A helical minibinder against a BlaI/MecI/CopY family regulator

The target is a BlaI/MecI/CopY family transcriptional regulator from Bacillota, or possibly one domain of it: MPVKDTLNPNEWIVMEALWAKFPTTLGETIDRIGSRASWNYKTYQSYMNVLEKKGYISSEKRGRDKFYSPAISREECIARESRAVLSKMQSDSVGLMITSMVREGDLSRSDRLELMNMLEKMLKEETENESDR

The starting design is an 89-residue minibinder: NKKKKKEKRIKRLKELIKAVDDLQAEVEFYLSQAEPLLYLIEEEEDSEESKELIKEIKEQIKKFEKHLKILMALQEKLEKMLERAKKEN

This is the structural model for those sequences.
Amino acid sequence: MPVKDTLNPNEWIVMEALWAKFPTTLGETIDRIGSRASWNYKTYQSYMNVLEKKGYISSEKRGRDKFYSPAISREECIARESRAVLSKMQSDSVGLMITSMVREGDLSRSDRLELMNMLEKMLKEETENESDR
Amino acid sequence: NKKKKKEKRIKRLKELIKAVDDLQAEVEFYLSQAEPLLYLIEEEEDSEESKELIKEIKEQIKKFEKHLKILMALQEKLEKMLERAKKEN
């Protein structure tokens, strides 16, 4: 099942505990997390439910106990999360957004010119530094 | 007239300062996410896929750091322009 969304820092804590040993029970997972979190039992259960809904872990019953396992390897998860952040960074055109805010802003002509001259100089310096390499 | 022009200029500068602040926060947010992930990949990996991913993330971090410097300079410039506008007649 494909994973959804990205992991927040608390979800990473849980995933690290599951990658350390699986299949595992919630109780064993709580013990392994230890002092890295100070949640109540219901909060731990909620993270397991969220991670399962997101597709990061799976569970199965063995007798009276429920056992959890990661559905994605640690290496695969790090790569996936890294590609998600990279994709967002690549799709953002911060340089164009900076110039657009100044050019299309409701500014006086003189204020716009002053800011545009500064930005053009700074962006030109960036390009020249790369060319000089 | 003159007083109205001053008030309008101040409002416009404040609006731009806010937009710059928001973009700076967005850039800082992505850097705060990317840098820890880069550390984790470098710690874990030897594969060709990981090396390419490391290269691409490093390129984007460098690009965002440059843009962050521009945003910080723009913020400083705008604050000075705002102060001048407040002090002029």

The site is mostly helical. Target Ile78, Val85, Leu86, Met89, Val94, Ile98 and Met118 form a long nonpolar surface, bordered by acidic Glu75, Asp92, Asp106 and Glu114. The binder meets it with a first helix, which includes positions 9 to 44, and a second, which includes positions 48 to 84.

All structures are computed, and every verdict on binding comes from a prediction about the interface, not a measurement. Each mutant is made from and compared with the incumbent, the best design so far. Mutated residues belong to the binder, and the partners they touch belong to the target.

What does p.Leu74Met/p.Lys77Arg do in the second helix, where both original residues touch target Met118 and Lys77 forms a salt bridge with Glu114? Predicted binding is about the same, so the starting design stays. Met74 also reaches Ile98 and Leu119, while Arg77 keeps the lysine's partners. Both mutations preserve the existing chemistry, which probably explains the tie.

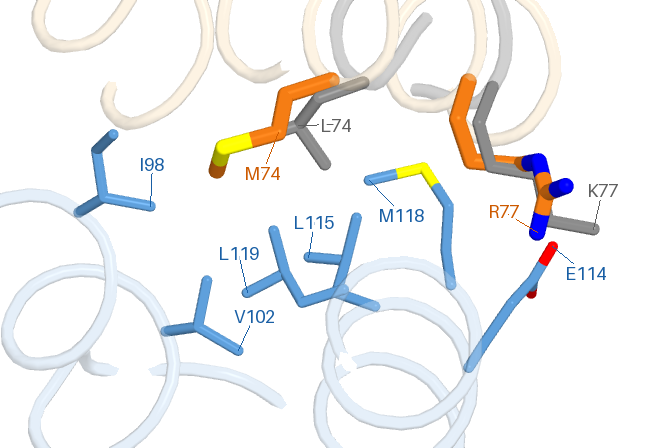
The p.Leu74Met/p.Lys77Arg pair near target Ile98, Glu114 and Met118, with old side chains gray, new ones orange and target residues blue. Each close-up shows one of several predicted models, with close polar atoms joined by dashes; the discussion ignores those that don't recur across predictions.

How does p.Glu48Lys/p.Ile57Phe fare, given that Glu48 has no steady partner and Ile57 rests against target Ser82 and Leu86? The prediction hardly moves. Lys48 also lacks a partner, and Phe57 adds Val85 while binder Leu53 loses target Arg83. There seems to be room for a ring, but little reward.

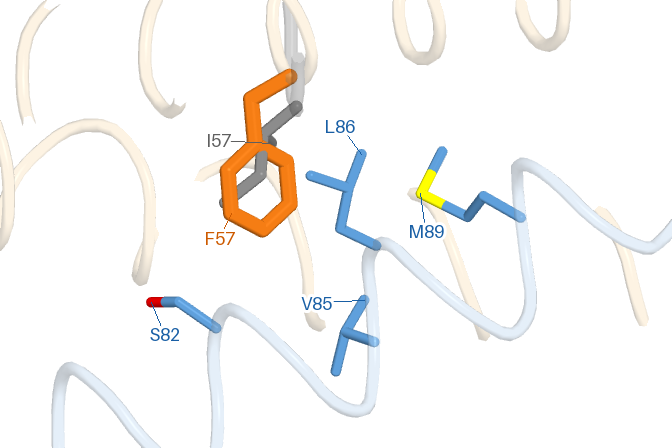
The p.Ile57Phe mutation beside target Ser82, Val85 and Leu86.

Binder Ala34 touches target Met89, Gln60 spans Leu86, Met89 and Gln90, and Leu74 meets Met118. What follows from p.Ala34Val/p.Gln60Leu/p.Leu74Ala? The result is a large predicted loss. Val34 shifts to Val85, Leu60 keeps only Leu86, and Ala74 scarcely reaches Met118. Binder Leu23 and Val27 also leave target Val94. Looser packing along both helices is a plausible cause, though no single mutation can be blamed.

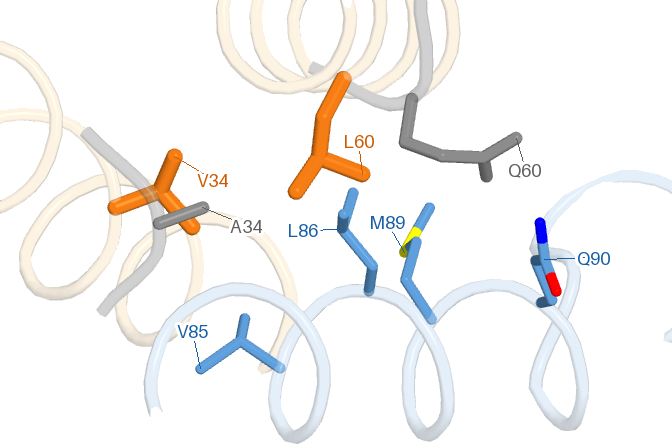
The p.Ala34Val/p.Gln60Leu pair with target Val85, Leu86, Met89 and Gln90.

In the first helix, Arg12 pairs with target Asp106 and touches Leu107, Ala19 grazes Met101, and Glu44 pairs with Arg74 beside Glu75 and Ile78. Does p.Arg12Lys/p.Ala19Leu/p.Glu44Asp matter? It is expected to make little difference. Lys12 gives up Leu107 and a hydrogen bond to the Asp106 backbone, while Leu19 settles against Met101. The salt bridges survive, which may be enough.

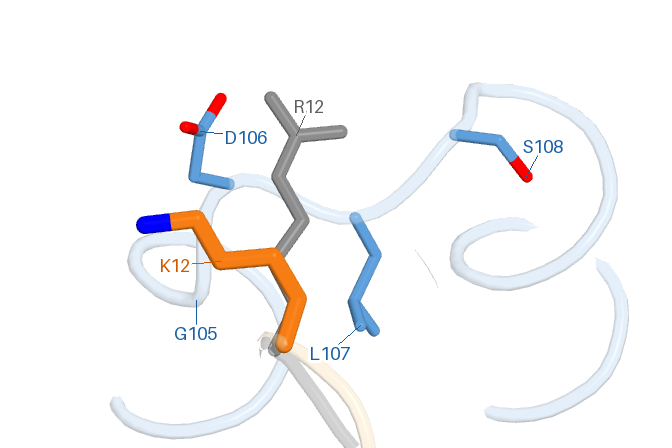
The p.Arg12Lys mutation at the target loop containing Asp106 and Leu107.

What about p.Glu44Leu/p.Glu56Asp/p.Ile70Asp, where Glu44 sits by target Arg74 and Glu75, Glu56 touches Leu86, and Ile70 meets Ile98 and Met122? Predicted binding holds level. Leu44 sheds both the salt bridge to Arg74 and the like-charge encounter with Glu75. Asp56 keeps Leu86, and Asp70 keeps only Met122. New polar links from binder Lys63 and His67 to target Asp92 may offset the losses.

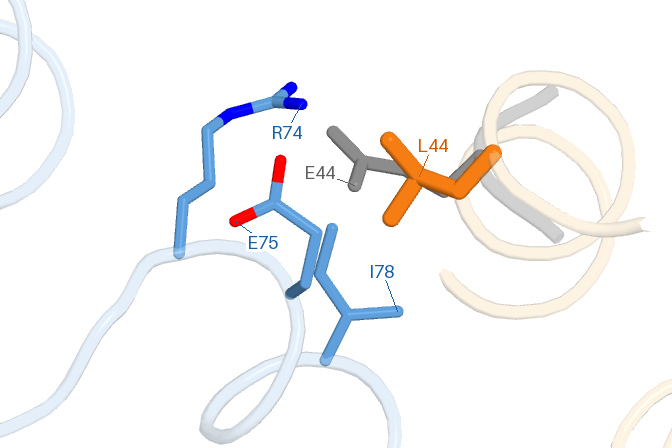
The p.Glu44Leu mutation among target Arg74, Glu75 and Ile78.

Binder Val27 touches target Val94, while Ile57 and Gln60 share Leu86. Where does p.Val27Tyr/p.Ile57Gly/p.Gln60His lead? Predicted binding is weaker. Tyr27 and His60 retain the old partners, but Gly57 hardly reaches Leu86, and binder Leu23 loses target Val94. Glycine removes packing and tends to destabilize helices, making it a reasonable but unproven suspect.

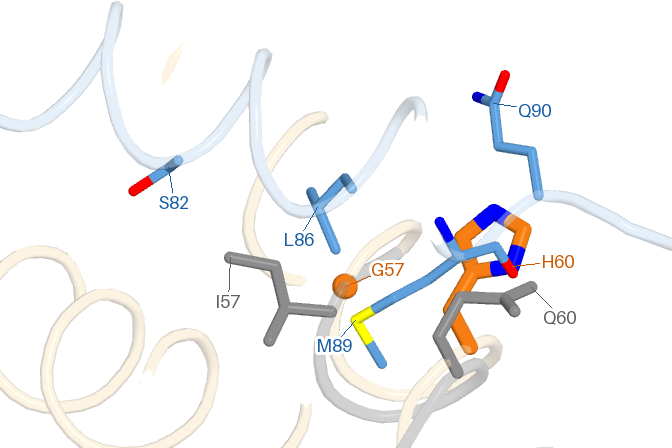
The p.Ile57Gly/p.Gln60His pair facing target Ser82, Leu86, Met89 and Gln90.

How does p.Leu23Arg/p.Phe64Ala affect the middle of the site, where Leu23 contacts target Val94 and Met97, and Phe64 contacts Met89 and Val94? It is expected to hurt. Arg23 holds only Met97, and Ala64 just brushes Met89. Both abandon Val94, suggesting that a charge and a cavity together suit this nonpolar patch poorly.

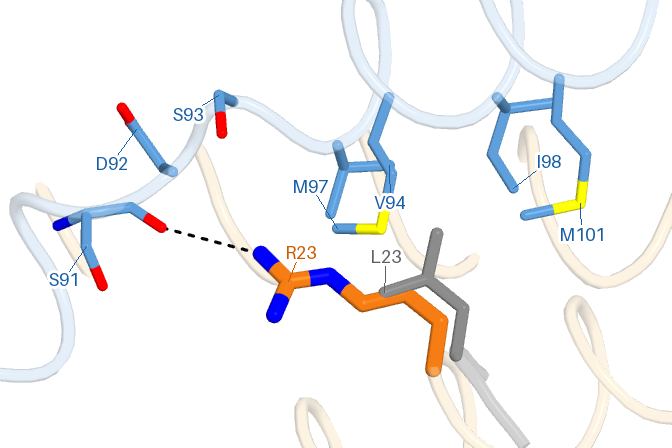
The p.Leu23Arg mutation near target Val94, Met97 and Met101.

Binder Ala19 grazes target Met101, Ile41 lies against Ile78 and Ser82, and Leu71 meets Ile98. What comes of p.Ala19Gly/p.Ile41Asp/p.Leu71Glu? This mutant brings a predicted loss. Gly19 remains marginal, Asp41 trades its packing for a faint contact with Arg74, and Glu71 stays against Ile98. Placing carboxylates on nonpolar surface probably costs favorable contact with water, and glycine may weaken the first helix.

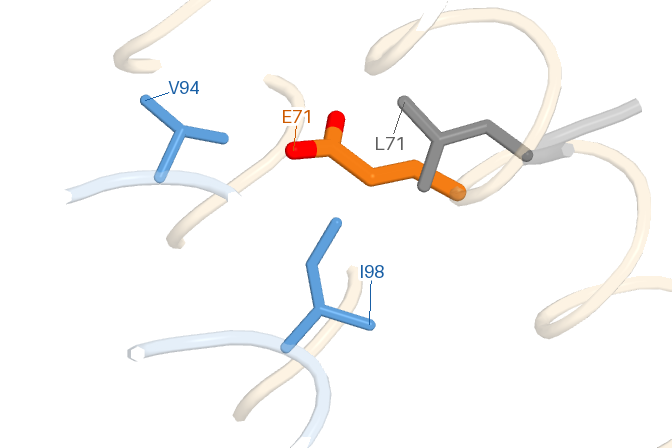
The p.Leu71Glu mutation beside target Val94 and Ile98.

What happens with p.Arg12Ser/p.Leu16Val/p.Ile57Phe, when Arg12 pairs with target Asp106, Leu16 touches Met101 and Leu107, and Ile57 touches Ser82 and Leu86? There is no clear predicted change. Ser12 loses the salt bridge but still bonds to the Asp106 backbone, Val16 keeps Leu107, and Phe57 again adds Val85. Binder Val20 takes over target Met101, perhaps compensating for the shorter side chain at 16.

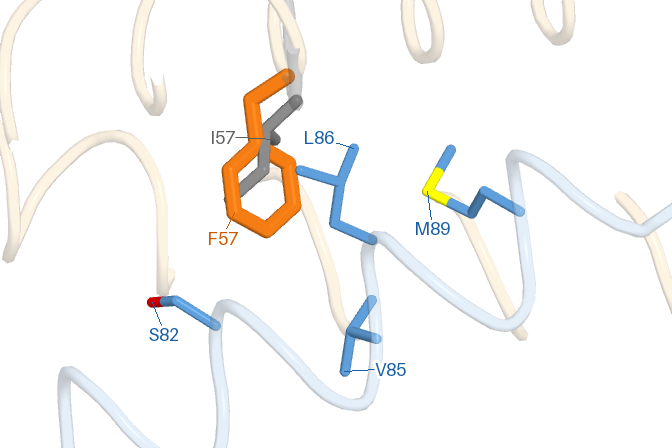
The p.Ile57Phe mutation with target Ser82, Val85, Leu86 and Met89.

Binder Leu40 touches target Ile78, and Phe64 lies on Met89 and Val94. How does p.Leu40Lys/p.Phe64Tyr compare? Predicted binding is stronger, and this mutant becomes the incumbent. Lys40 keeps Ile78, reaches Trp12 and forms a salt bridge with Glu16, despite the nearby positive Arg74. Tyr64 keeps the ring's partners and hydrogen-bonds to Asp92. Each adds a polar link while retaining its packing, so either or both could be responsible.

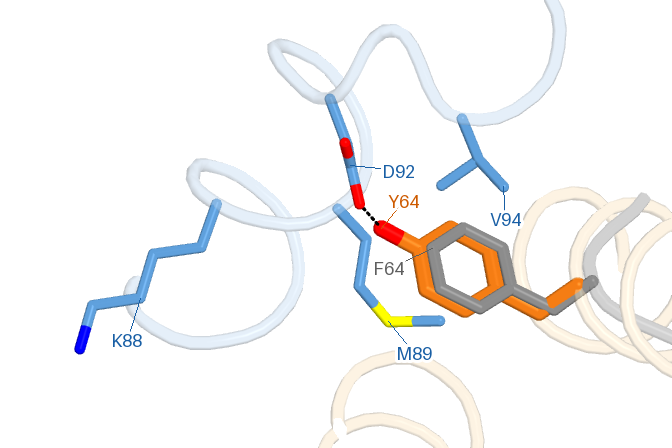
The p.Phe64Tyr mutation among target Met89, Asp92 and Val94.

In this incumbent, Leu23 touches target Val94, Met97 and Met101, Leu37 touches Trp12, Glu81 and Val85, and Lys40 pairs with Glu16. What does p.Leu23Ile/p.Leu37Met/p.Lys40Asn do? It weakens predicted binding. Ile23 retains only Met101, Met37 exchanges Trp12 for Ser82, and Asn40 retains only Ile78. Losing the salt bridge, Trp12 and central packing together probably accounts for the decline.

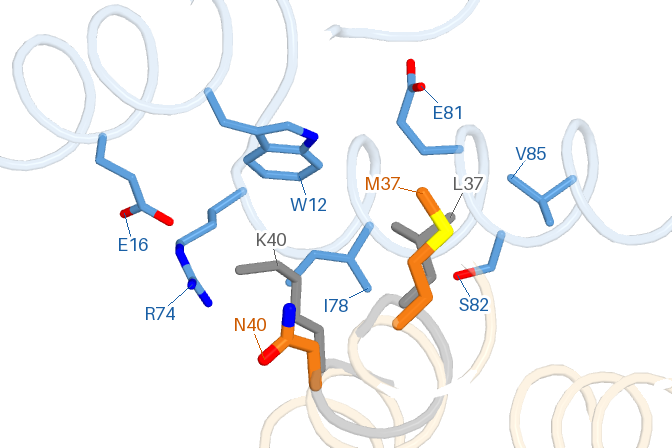
The p.Leu37Met/p.Lys40Asn pair near target Trp12, Glu16, Ile78 and Val85.

And p.Lys63Arg/p.Leu74His/p.Lys77Leu, where Lys63 skims target Glu126 and Glu130, Leu74 meets Met118, and Lys77 pairs with Glu114? The prediction is essentially unchanged. Arg63 hydrogen-bonds to the backbone of Met89 and Asp92, and His74 to that of Leu115 and Leu119. Leu77 adds Leu115 but cannot form a salt bridge. These gains and losses may cancel.

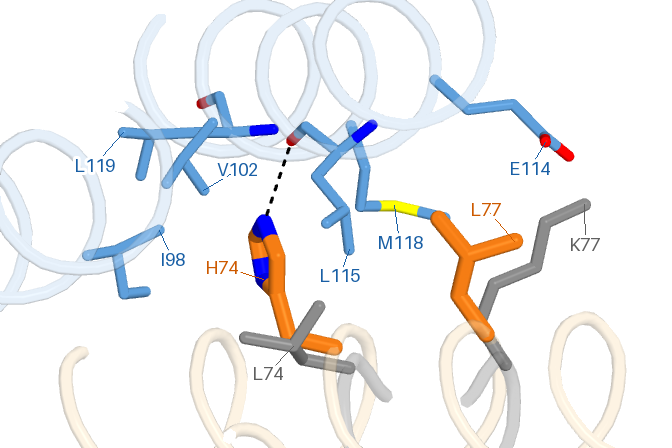
The p.Leu74His/p.Lys77Leu pair beside target Glu114, Leu115, Met118 and Leu119.

Binder Gln33 touches target Val85, Glu44 pairs with Arg74, and His67 lies on Val94 and Gly95 while bonding to Glu126. What is the effect of p.Gln33Lys/p.Glu44Leu/p.His67Tyr? The combination is expected to help, and all three mutations carry forward. Lys33 adds hydrogen bonds to Thr6 and the Leu7 backbone, Leu44 rests against Glu75 and Ile78, and Tyr67 keeps the packing without the bond. Binder Tyr30 also gains target Val3. Engaging the target's amino terminus may contribute, though no mutation is isolated and Leu44 also appears in an earlier tie.

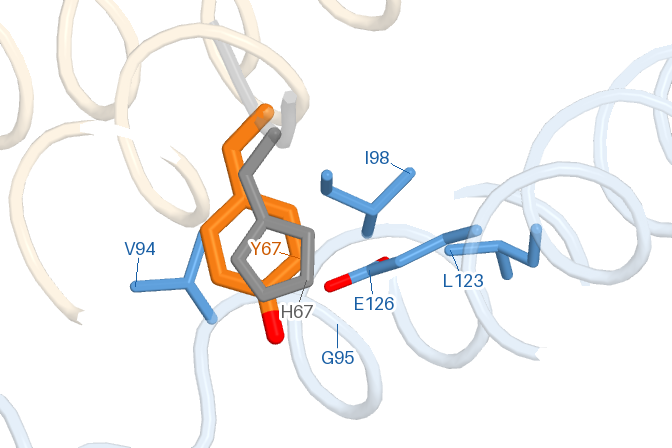
The p.His67Tyr mutation near target Val94, Gly95 and Glu126.

Does p.Arg9Asn/p.Lys55Glu/p.Lys63Leu shift anything, given that Arg9 pairs with target Asp111, Lys55 has no steady partner, and Lys63 grazes Met89? Predicted binding stays much the same. Asn9 scarcely reaches Asp111, and neither Glu55 nor Leu63 makes lasting contact. The salt bridge at this end of the first helix appears dispensable.

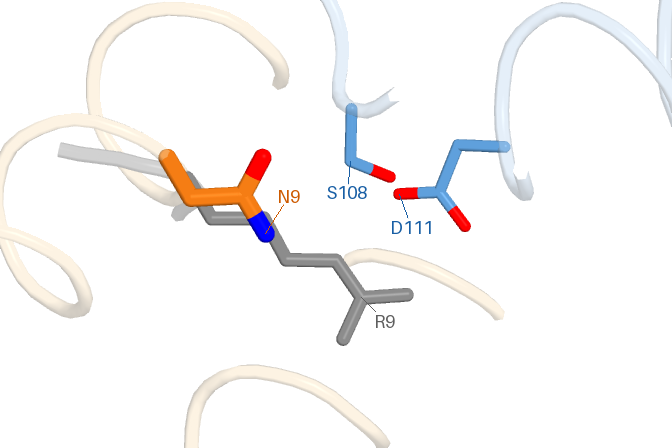
The p.Arg9Asn mutation beside target Ser108 and Asp111.

Binder Pro36 has no steady partner, Ile41 now only brushes target Ile78 and Ser82, and Lys66 touches Glu126. How does p.Pro36Leu/p.Ile41Asn/p.Lys66His turn out? A predicted gain makes it the incumbent. Leu36 reaches Trp12, Asn41 hydrogen-bonds to Ser82, and His66 bonds to the Met122 backbone while keeping Glu126. Any of these could contribute, and removing proline may steady the first helix. The gain comes even though binder Tyr64 loses its bond to target Asp92.

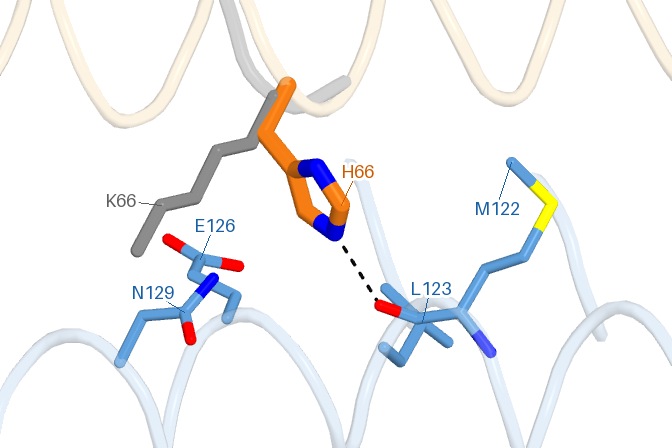
The p.Lys66His mutation with target Met122, Leu123 and Glu126.

What does p.Phe29Tyr/p.Leu53Phe bring, with Phe29 against target Val3 and Leu53 against Ala79 and Ser82? The two designs are predicted to bind about equally. Phe53 adds Arg83 and Leu86, but Tyr29 only skims Val3 and Lys4, and binder Glu56 and Tyr64 lose hydrogen bonds. Wider packing in one place may balance losses elsewhere.

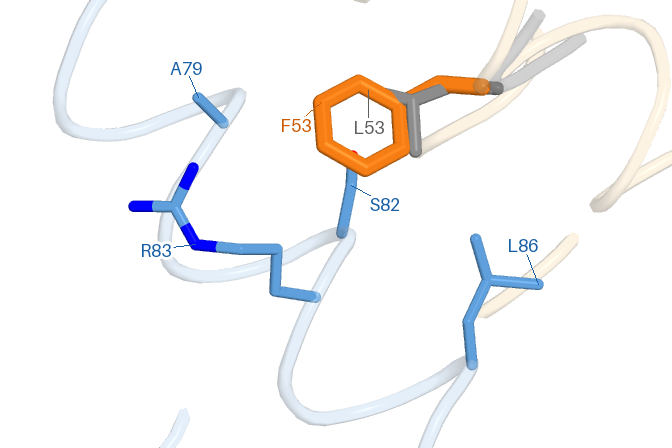
The p.Leu53Phe mutation facing target Ala79, Ser82, Arg83 and Leu86.

Along the second helix, Leu53 touches target Ala79 and Ser82, Glu56 bonds to Gln90, and both Glu56 and Ile57 touch Leu86. What follows from p.Leu53Phe/p.Glu56Ala/p.Ile57Phe? Neither gain nor loss is predicted. The rings spread onto Arg83 and Val85, while Ala56 keeps Leu86 but loses the bond. Binder Gln60 leaves target Leu86, so packing may simply be redistributed.

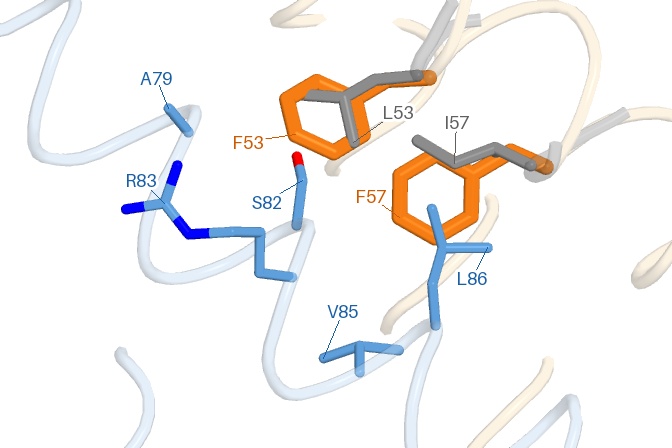
The p.Leu53Phe/p.Ile57Phe pair along target Ala79, Arg83, Val85 and Leu86.

How does p.Glu56Ala/p.Gln60Gly/p.Ile70Val fare, when Glu56 and Gln60 both contact target Leu86 and Gln90, and Ile70 touches Ile98, Met122 and Leu123? Predicted binding is little altered. Ala56 keeps Leu86, Gly60 only grazes Met89, and Val70 loses Leu123. The trimmed contacts may be secondary, or a new salt bridge from binder Glu26 to target Lys88 may compensate.

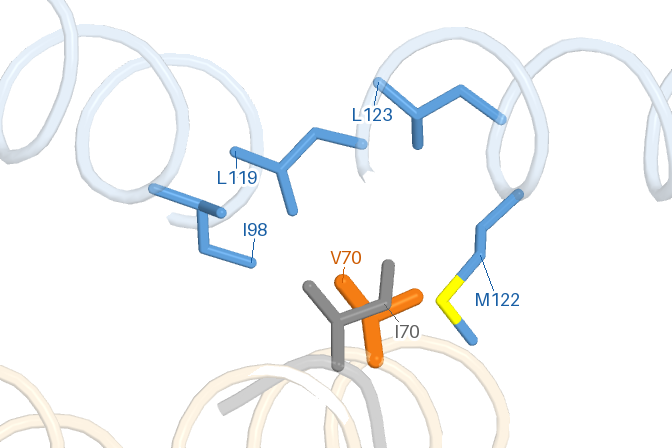
The p.Ile70Val mutation near target Ile98, Met122 and Leu123.

What does p.Leu53Phe/p.Ile57Phe do alone, replacing residues that cover target Ala79, Ser82 and Leu86? It gives a predicted tie, and the incumbent stays. The rings again add Arg83 and Val85 as binder Gln60 loses target Leu86. Since Glu56 is retained here, its earlier replacement is unlikely to be hiding a benefit from the rings.

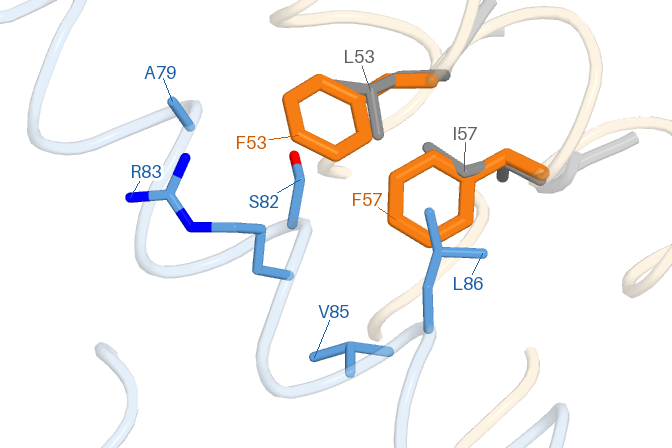
The p.Leu53Phe/p.Ile57Phe pair beside target Ser82, Arg83, Val85 and Leu86.

The best design overall carries p.Gln33Lys/p.Pro36Leu/p.Leu40Lys/p.Ile41Asn/p.Glu44Leu/p.Phe64Tyr/p.Lys66His/p.His67Tyr. Its interface is modelled with confidence, and its predicted binding is far stronger than that of the starting design.

Its sequence is: NKKKKKEKRIKRLKELIKAVDDLQAEVEFYLSKAELLLYKNEELEDSEESKELIKEIKEQIKKYEHYLKILMALQEKLEKMLERAKKEN

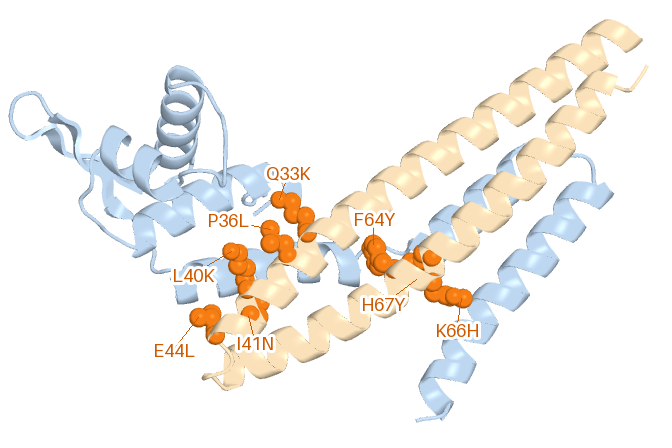
The whole final complex, with the target pale blue, the binder pale orange and side chains that differ from the start as orange spheres.

The predictions favor a binder that keeps the target's nonpolar center, around Met89, Val94 and Ile98, covered. Binder Leu23, Tyr64, Tyr67 and Leu71 do that job. Every mutant with weaker predicted binding loses the contact between binder position 23 and target Val94, although each carries several mutations. On either side, substantial side chains seem to suit binder positions 57 (isoleucine or phenylalanine) and 74 (leucine, methionine or histidine).

They also favor reaching the target's amino-terminal region, with binder Lys33 at target Thr6 and Leu7, Leu36 and Leu37 at Trp12, and Lys40 at Glu16. Hydrogen-bonding side chains fit at binder positions 41 and 66, and leucine fits at 44. These features mostly arrive in groups, so their individual worth is uncertain.

The predictions argue against combinations that put charge at binder positions 23, 41 or 71, or that cut 57, 64 or 74 down to glycine or alanine. Binder positions 9, 12, 56 and 70 appear more forgiving, while larger rings at 53 and 57 add contact without a predicted gain.